Engineer: The target is the acyl carrier protein from Thermodesulfobacteriota: MGTLQNIFNNSLDEWVIMENKIKALFADVLQISSDQINDRSTPYTIEAWDSLNHLNLIASFEEEFSIDIDPEEIPLMMVSYLQFKTYILNKLG

The starting nanobody, numbered sequentially rather than by an antibody scheme, is: DVQLVESGGGLVHPGGSLRLSCAASGRTDDIDAVGWFRQAPGKDREFVAAIYWYVDLTYYADSVQGRFTISRDNDKNSVYLQMNSLKPEDTAVYYCAARVLDGSGNVNTYFDYWGRGTQVTVSS

Predicted structure:
């Protein structure tokens, strides 16, 4: 993956590409459509988002984005898709 | 459903500074991000800067990096653009725009709601 500076140097399009990449990976790990995911989504509204799949999400995001997710934050990232996305974006920023 | 009102534009000499404000009202609970765009006469509208509503993550166009700073004040539902070291090529109408949850903008902007704009003129 290129650096965030390279991705966002000249284009709002690259900003949206990162957000779409996060949603696409999230959807892929849970084997659901990206259309089922929005910032208000929770494990209550997404049946596939259970404890096992949440750990699969963590592992997949650590690998894809080459980041180390703080163990203390893992339960907080399961509160909602907004919390999950925001943590990932903040870690990359 | 979201109304945006820009203010703070005006005339300034090269090297000067201006601070733009964007006040959001209406259904502000759904705002995900706010951005500034600008359009000079005869040119396409271009992205300037954006900030997420819920996290301190910002983005800038290369042409303004290091000179402009975007910020927000959640208590006032407002976003600001501090413009320093202004150049004649910064002359444009500046638009505030909001992206909302599940919103769809056109591919060029990705923002659902737009203000009417405020004129910034950098001239001797």
């Amino acid at each position: 993956m290129g650096t965030l500076q390279n991705i966002f140097n000249n284009s709002l399009d690259e900003w949206v590409i990162m957000e779409n990449k996060i949603k696409a990976l999230f959807a892929d790990v849970l084997q659901i459509s990206s259309d089922q995911i929005n910032d208000r989504s929770t494990p209550y509204t997404i049946e596939a988002w259970d404890s096992l799949n949440h750990l699969n999400l963590i592992a997949s995001f650590e690998e894809e984005f080459s980041i180390d997710i703080d163990p203390e934050e893992i339960p907080l990232m399961m509160v909602s898709y907004l919390q999950f996305k925001t943590y990932i974006l903040n870690k990359l920023g | 459903d979201v109304q945006l009102v820009e203010s703070g534009g005006g005339l300034v000499h090269p090297g000067g500074s201006l601070r733009l404000s964007c006040a959001a009202s209406g259904r502000t609970d759904d705002i995900d991000a706010v951005g500034w765009f600008r359009q000079a006469p005869g040119k396409d509208r271009e992205f300037v800067a954006a900030i997420y509503w819920y996290v301190d993550l910002t983005y800038y166009a290369d042409s303004v990096q290091g000179r402009f700073t975007i910020s927000r004040d959640n208590d006032k539902n407002s976003v600001y653009l501090q413009m320093n070291s202004l150049k004649p090529e910064d002359t444009a109408v500046y638009y505030c725009a909001a992206r909302v949850l599940d919103g769809s903008g056109n591919v060029n902007t990705y923002f659902d709601y737009w203000g009417r704009g405020t004129q910034v003129t950098v001239s001797s």

Analyst: Every structure and outcome here is a computed prediction, with no binding measured.

Engineer: The first variant has A50D and Y59L in the binder's CDR2. Both original residues touch the target's W15, and Y59 also meets its F8.

Analyst: It ranks lower, with no reliable pose. Burying a charge against tryptophan may be costly, though the leucine could also contribute.

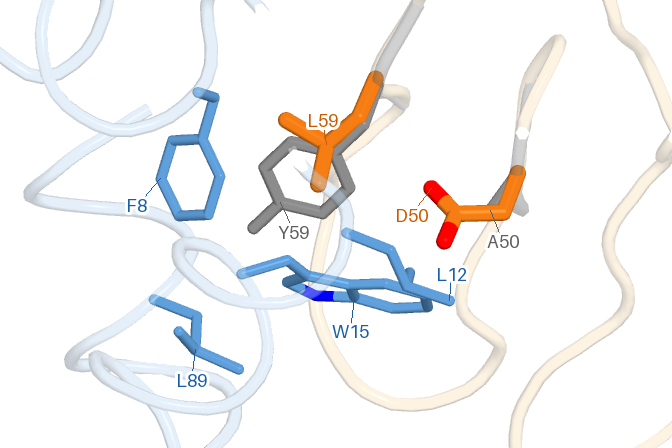
A50D and Y59L overlaid on the earlier pose near target F8 and W15, with old side chains gray, new ones orange and target residues blue. In every panel, a dashed line is a polar contact in that particular model; a bond that most other predictions lack is treated as absent in the text.

Engineer: What about Y59I alone, replacing that same tyrosine?

Analyst: It is predicted to bind more tightly and becomes the reference. The pose shifts: I59 keeps target W15 but leaves F8, and binder V55 gains target L82. A compact, branched side chain may let CDR2 settle better.

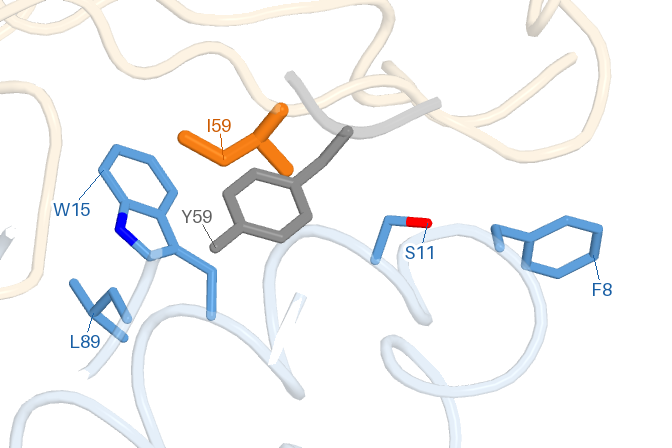
Y59I near target F8, S11 and W15.

Engineer: Next come V55L and I59V. V55 rests against target L82 and T86, and I59 against W15.

Analyst: The pair is expected to hurt. V59 adds target S11, but in the shifted pose L55 loses target L82 and binder F111 loses W15. Those hydrophobic losses may outweigh the additions.

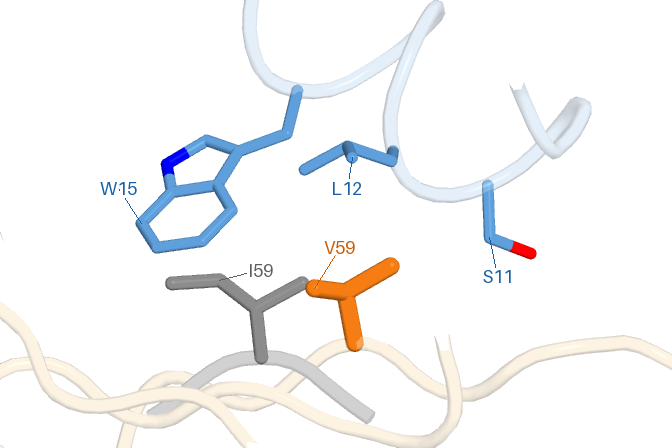
I59V beside target S11, L12 and W15.

Engineer: And L57H with R99I? L57 in CDR2 touches target L89 and N90. R99 in CDR3 lies against target W15 and forms a salt bridge with E19, close to the like-charged K85.

Analyst: That is a large predicted loss, without a dependable pose. Isoleucine cannot form the salt bridge, and histidine is more polar than leucine, so either could matter.

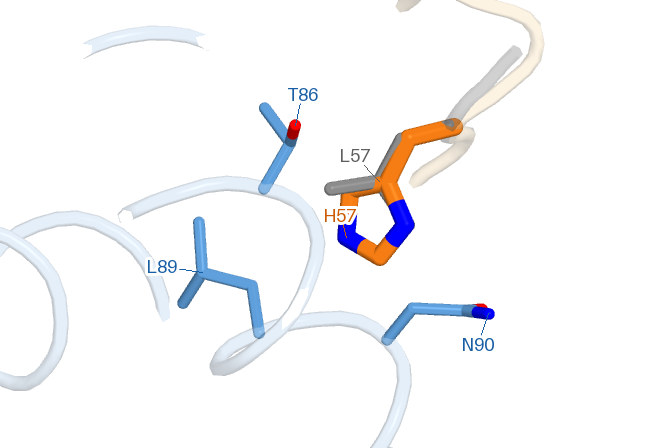
L57H overlaid on the earlier pose near target T86, L89 and N90.

Engineer: In CDR3, what about L101P and T109N? L101 grazes target D39 and R40, while T109 contacts V16.

Analyst: The ranking is essentially unchanged, so the reference stays. The pose moves and neither new residue holds a contact, suggesting the old ones contribute little at this stage.

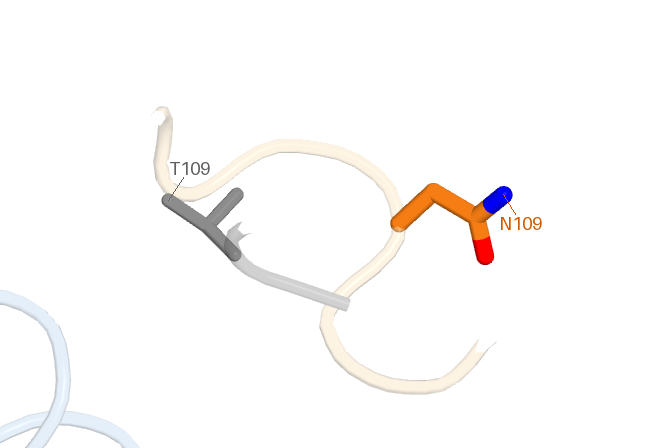
T109N with the old binder overlaid on the new pose and no target residue close enough to draw.

Engineer: How about L57F and T109S, where the old residues meet target L89 and N90, and V16, respectively?

Analyst: This variant is superior by the score and becomes the reference. F57 keeps both partners, while S109 has no lasting contact. The ring may cover L89 more fully, though its effect isn't isolated.

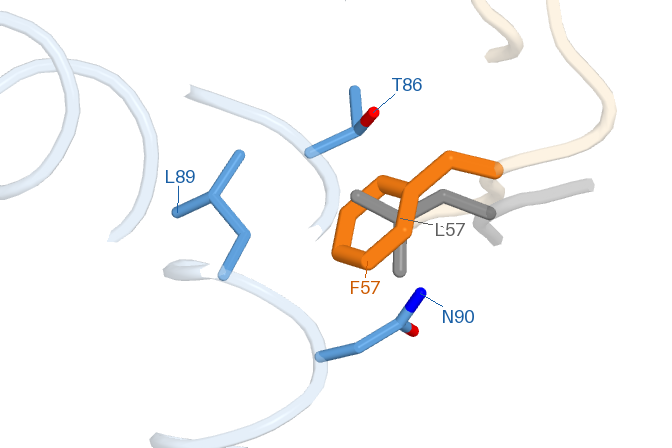
L57F against target T86, L89 and N90.

Engineer: Next are A33I in CDR1 and N106Y in CDR3. A33 touches target W15, and N106 has no regular partner.

Analyst: It ranks far lower. Y106 reaches target N20 and other contacts appear, but I33 only brushes E19. Binder A50 and R99 lose their packing with W15, and binder Y52 its hydrogen bond there. Extra bulk may push the nanobody off that tryptophan.

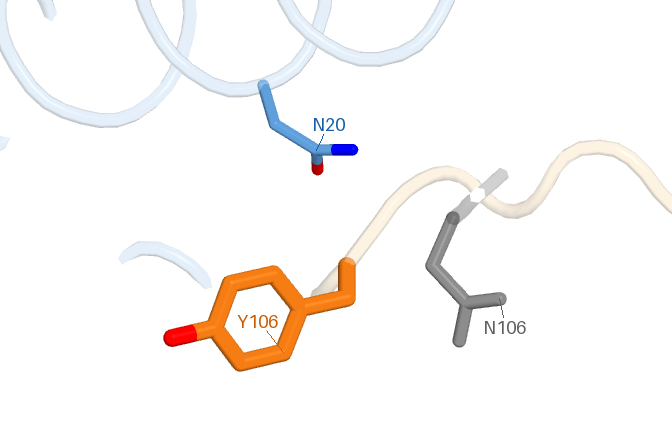
N106Y near target N20, with the old binder overlaid on the new pose.

Engineer: What of D32Y with R99K? D32 in CDR1 sits near the target's similarly negative D39, and R99 engages W15 and E19.

Analyst: Predicted binding is much weaker, and the pose is uncertain. Lysine keeps the charge but lacks arginine's flat guanidinium group, which may suit both partners. The bulky tyrosine is another suspect.

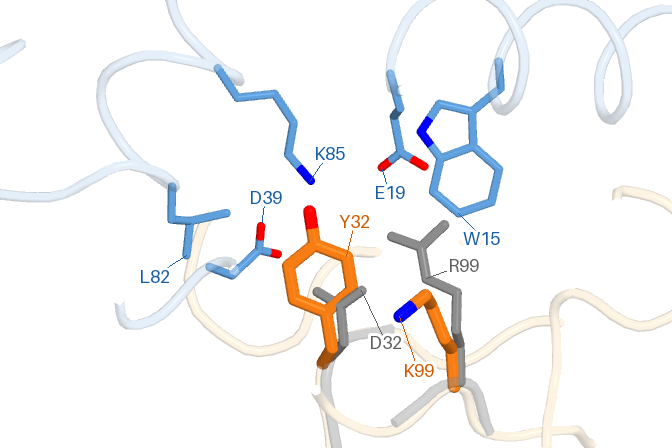
D32Y and R99K overlaid on the earlier pose near target W15, E19 and D39.

Engineer: Then R99E and N106H, changing that salt-bridging arginine and the unengaged asparagine?

Analyst: They are expected to hurt badly, and no clear pose emerges. Glutamate would probably repel target E19, even if it suits the nearby K85.

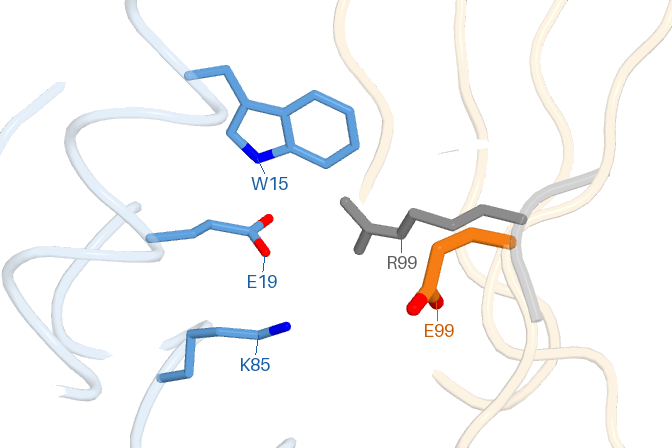
R99E among target W15, E19 and K85.

Engineer: Still in CDR3, consider G105N and F111L. G105 has no stable contact, and F111 leans on target W15.

Analyst: The variant is far inferior by the score and has no trustworthy pose. Leucine may cover W15 less well, or the loop may need glycine's flexibility.

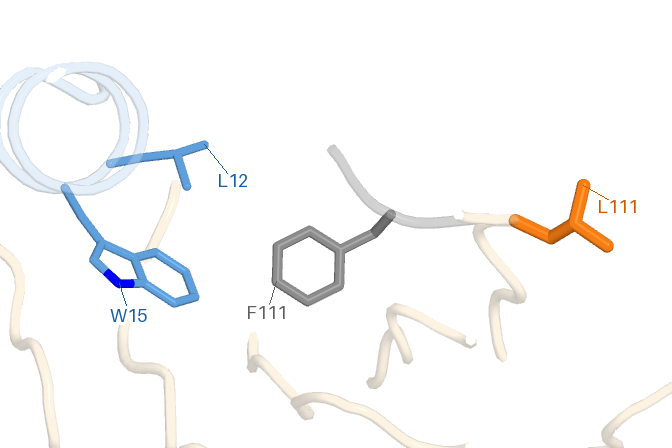
F111L overlaid on the earlier pose near target L12 and W15.

Engineer: And Y52N with I59F? Y52 in CDR2 hydrogen-bonds to target W15 and E19 and touches W15, L82, K85 and L89. I59 also touches W15.

Analyst: The predicted loss is large, with no settled pose. Asparagine is probably too short to span the tyrosine's partners, and F59 may add crowding.

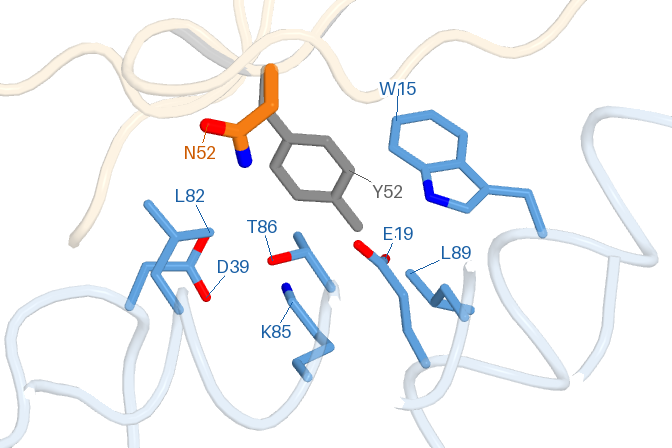
Y52N overlaid on the earlier pose among target W15, E19, L82, K85 and L89.

Engineer: What about F57W with R99E? F57 covers target L89 and N90, and R99 pairs with E19.

Analyst: It ranks much lower, with no convincing pose. R99E already appears in another steep loss, so this says little about tryptophan at 57.

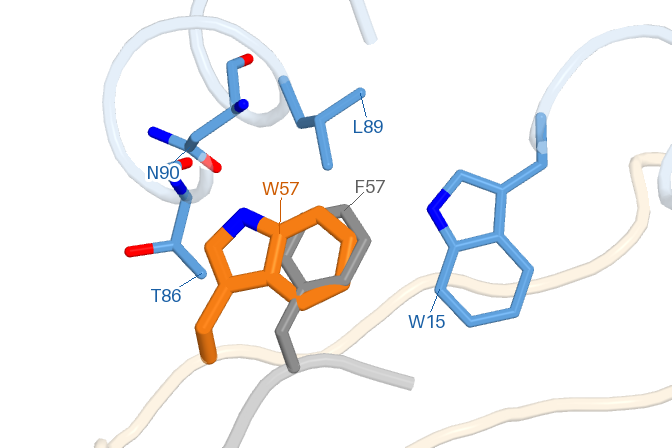
F57W near target T86, L89 and N90.

Engineer: Next are D32E and T58S. D32 lies near target D39, while T58 in CDR2 makes no persistent contact.

Analyst: This is a predicted gain and the new reference. The pose shifts, E32 contacts target D39, and binder L101 reaches target N38. S58 stays unengaged. The longer glutamate may pack better, but the like charges remain, so the contacts explain this only partly.

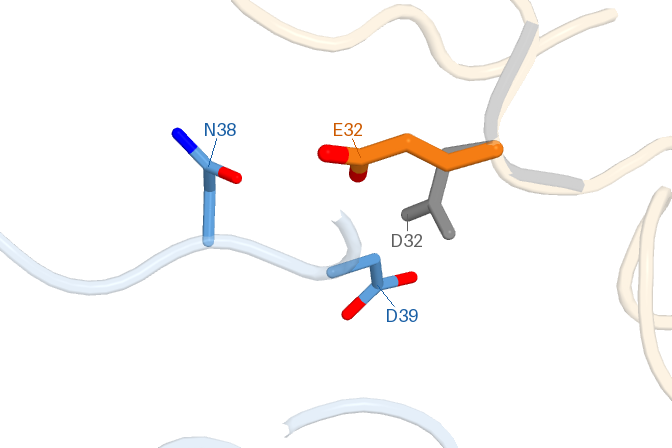
D32E beside target N38 and D39.

Engineer: How do D102S and Y110N in CDR3 fare? D102 has no steady partner. Y110 touches target L12 and V16 and hydrogen-bonds to D13.

Analyst: The variant ranks higher and takes over as the reference. N110 gives up those contacts, and S102 just skims target N38. In the shifted pose, however, binder G105 forms backbone hydrogen bonds to target K23 and D35, and binder V107 meets target V16. Shedding a ring, or a charge near an acidic surface, may help the loop settle.

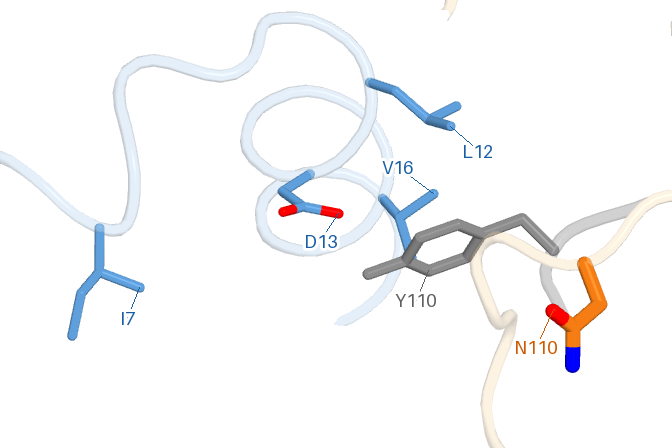
Y110N near target L12, D13 and V16.

Engineer: Back in CDR2, what about Y54L and V55Q? Y54 lightly touches target R40 and L82, and V55 contacts L82 and T86.

Analyst: They are expected to help, and both enter the reference. L54 lies against target R40, and Q55 keeps L82. Binder I31 gains a backbone hydrogen bond to R40, and binder Y52 adds packing with target E19. The smaller leucine may let R40 approach, although the mutations can't be separated.

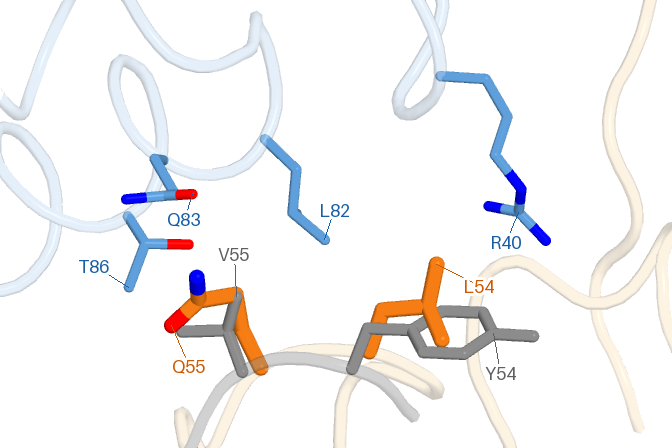
Y54L and V55Q near target R40, L82 and T86.

Engineer: Then E32R and G103S? E32 touches target D39, and G103 in CDR3 grazes D35.

Analyst: It is predicted to bind far more weakly, with no reliable pose. Charge pairing with D39 would suggest otherwise. Arginine might crowd or repel target R40, or the loop may need its glycine.

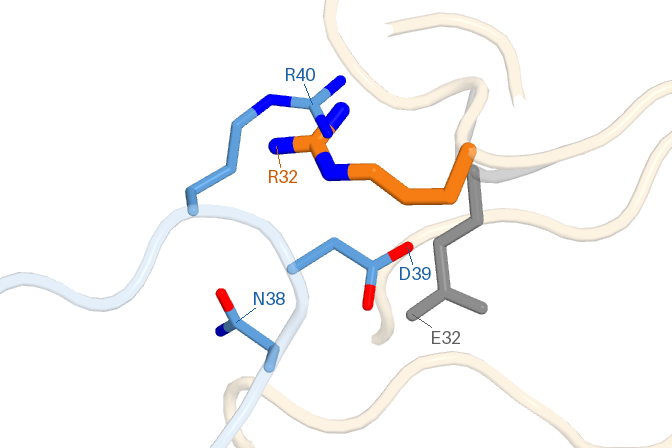
E32R overlaid on the earlier pose near target N38, D39 and R40.

Engineer: And A50V with G103R? A50 sits against target W15, and G103 is at the edge of D35.

Analyst: The result is far inferior by the score, and its placement is unclear. Both mutations enlarge very small residues, so crowding at W15 or strain in CDR3 is plausible.

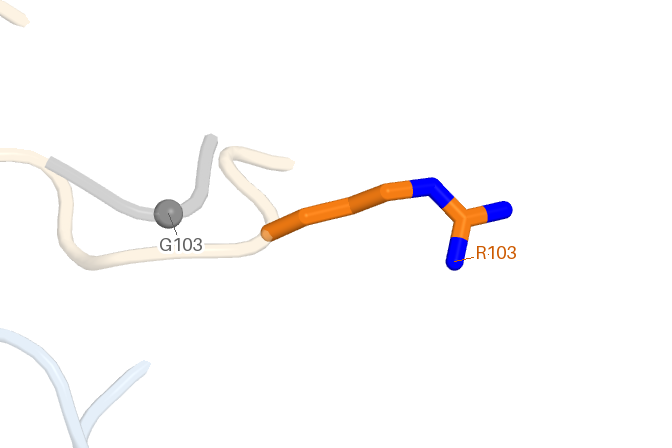
G103R, with no target residue close enough to draw.

Engineer: What about Y52N with I59L? Y52 now hydrogen-bonds to target W15, E19 and K85 and also touches L82 and L89. I59 meets S11 and W15.

Analyst: It ranks far lower, with no credible pose. Both Y52N variants fall steeply, which points to the missing tyrosine, though each also changes position 59.

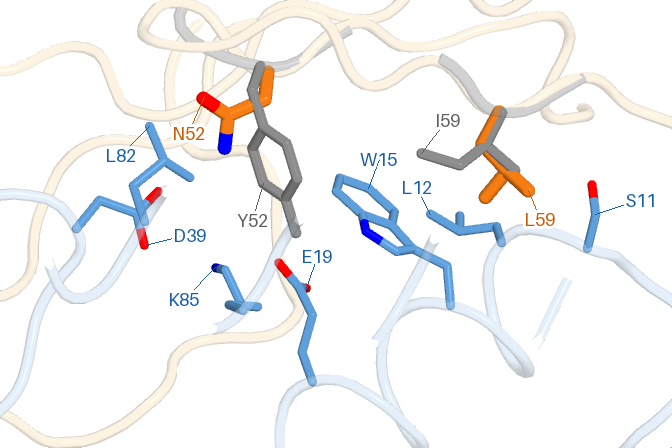
Y52N and I59L overlaid on the earlier pose near target S11, W15, E19 and K85.

Engineer: Which design is best overall?

Analyst: It is the one carrying D32E, Y54L, V55Q, L57F, T58S, Y59I, D102S, T109S and Y110N. It ranks far higher than the start and has a confidently predicted interface. Its sequence is: DVQLVESGGGLVHPGGSLRLSCAASGRTDDIEAVGWFRQAPGKDREFVAAIYWLQDFSIYADSVQGRFTISRDNDKNSVYLQMNSLKPEDTAVYYCAARVLSGSGNVNSNFDYWGRGTQVTVSS

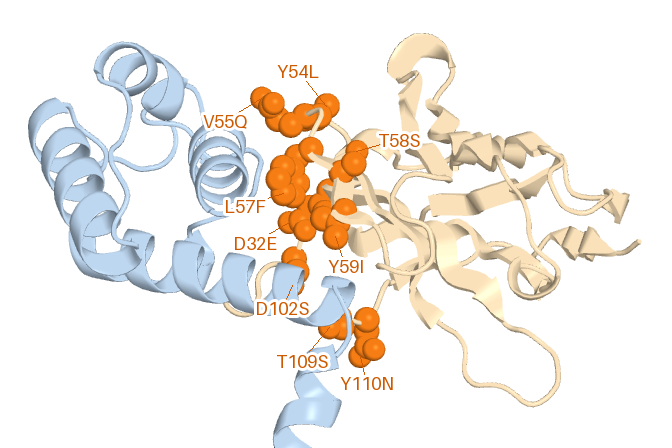
The whole final complex, with the target pale blue, the binder pale orange and side chains that differ from the start as orange spheres.

Engineer: So what does this target want from a binder?

Analyst: The predictions favor enclosing the target's helical W15 with small A33 and A50, branched I59, and Y52 and R99. That tyrosine offers a ring and hydrogen bonding, while the arginine pairs with target E19. Binder framework residues F37 and F47 cover target L12, and F57 supplies a hydrophobic face for target L89.

Around that core, the models favor L54 and the CDR1 backbone against target R40, and a CDR3 whose backbone reaches target N20, K23 and D35.

They argue against enlarging binder positions 33 or 50, replacing Y52, R99 or F111, or giving up glycine at 103 or 105. Those warnings all come from paired mutations, so each is an inference. Only Y59I shows a predicted gain on its own.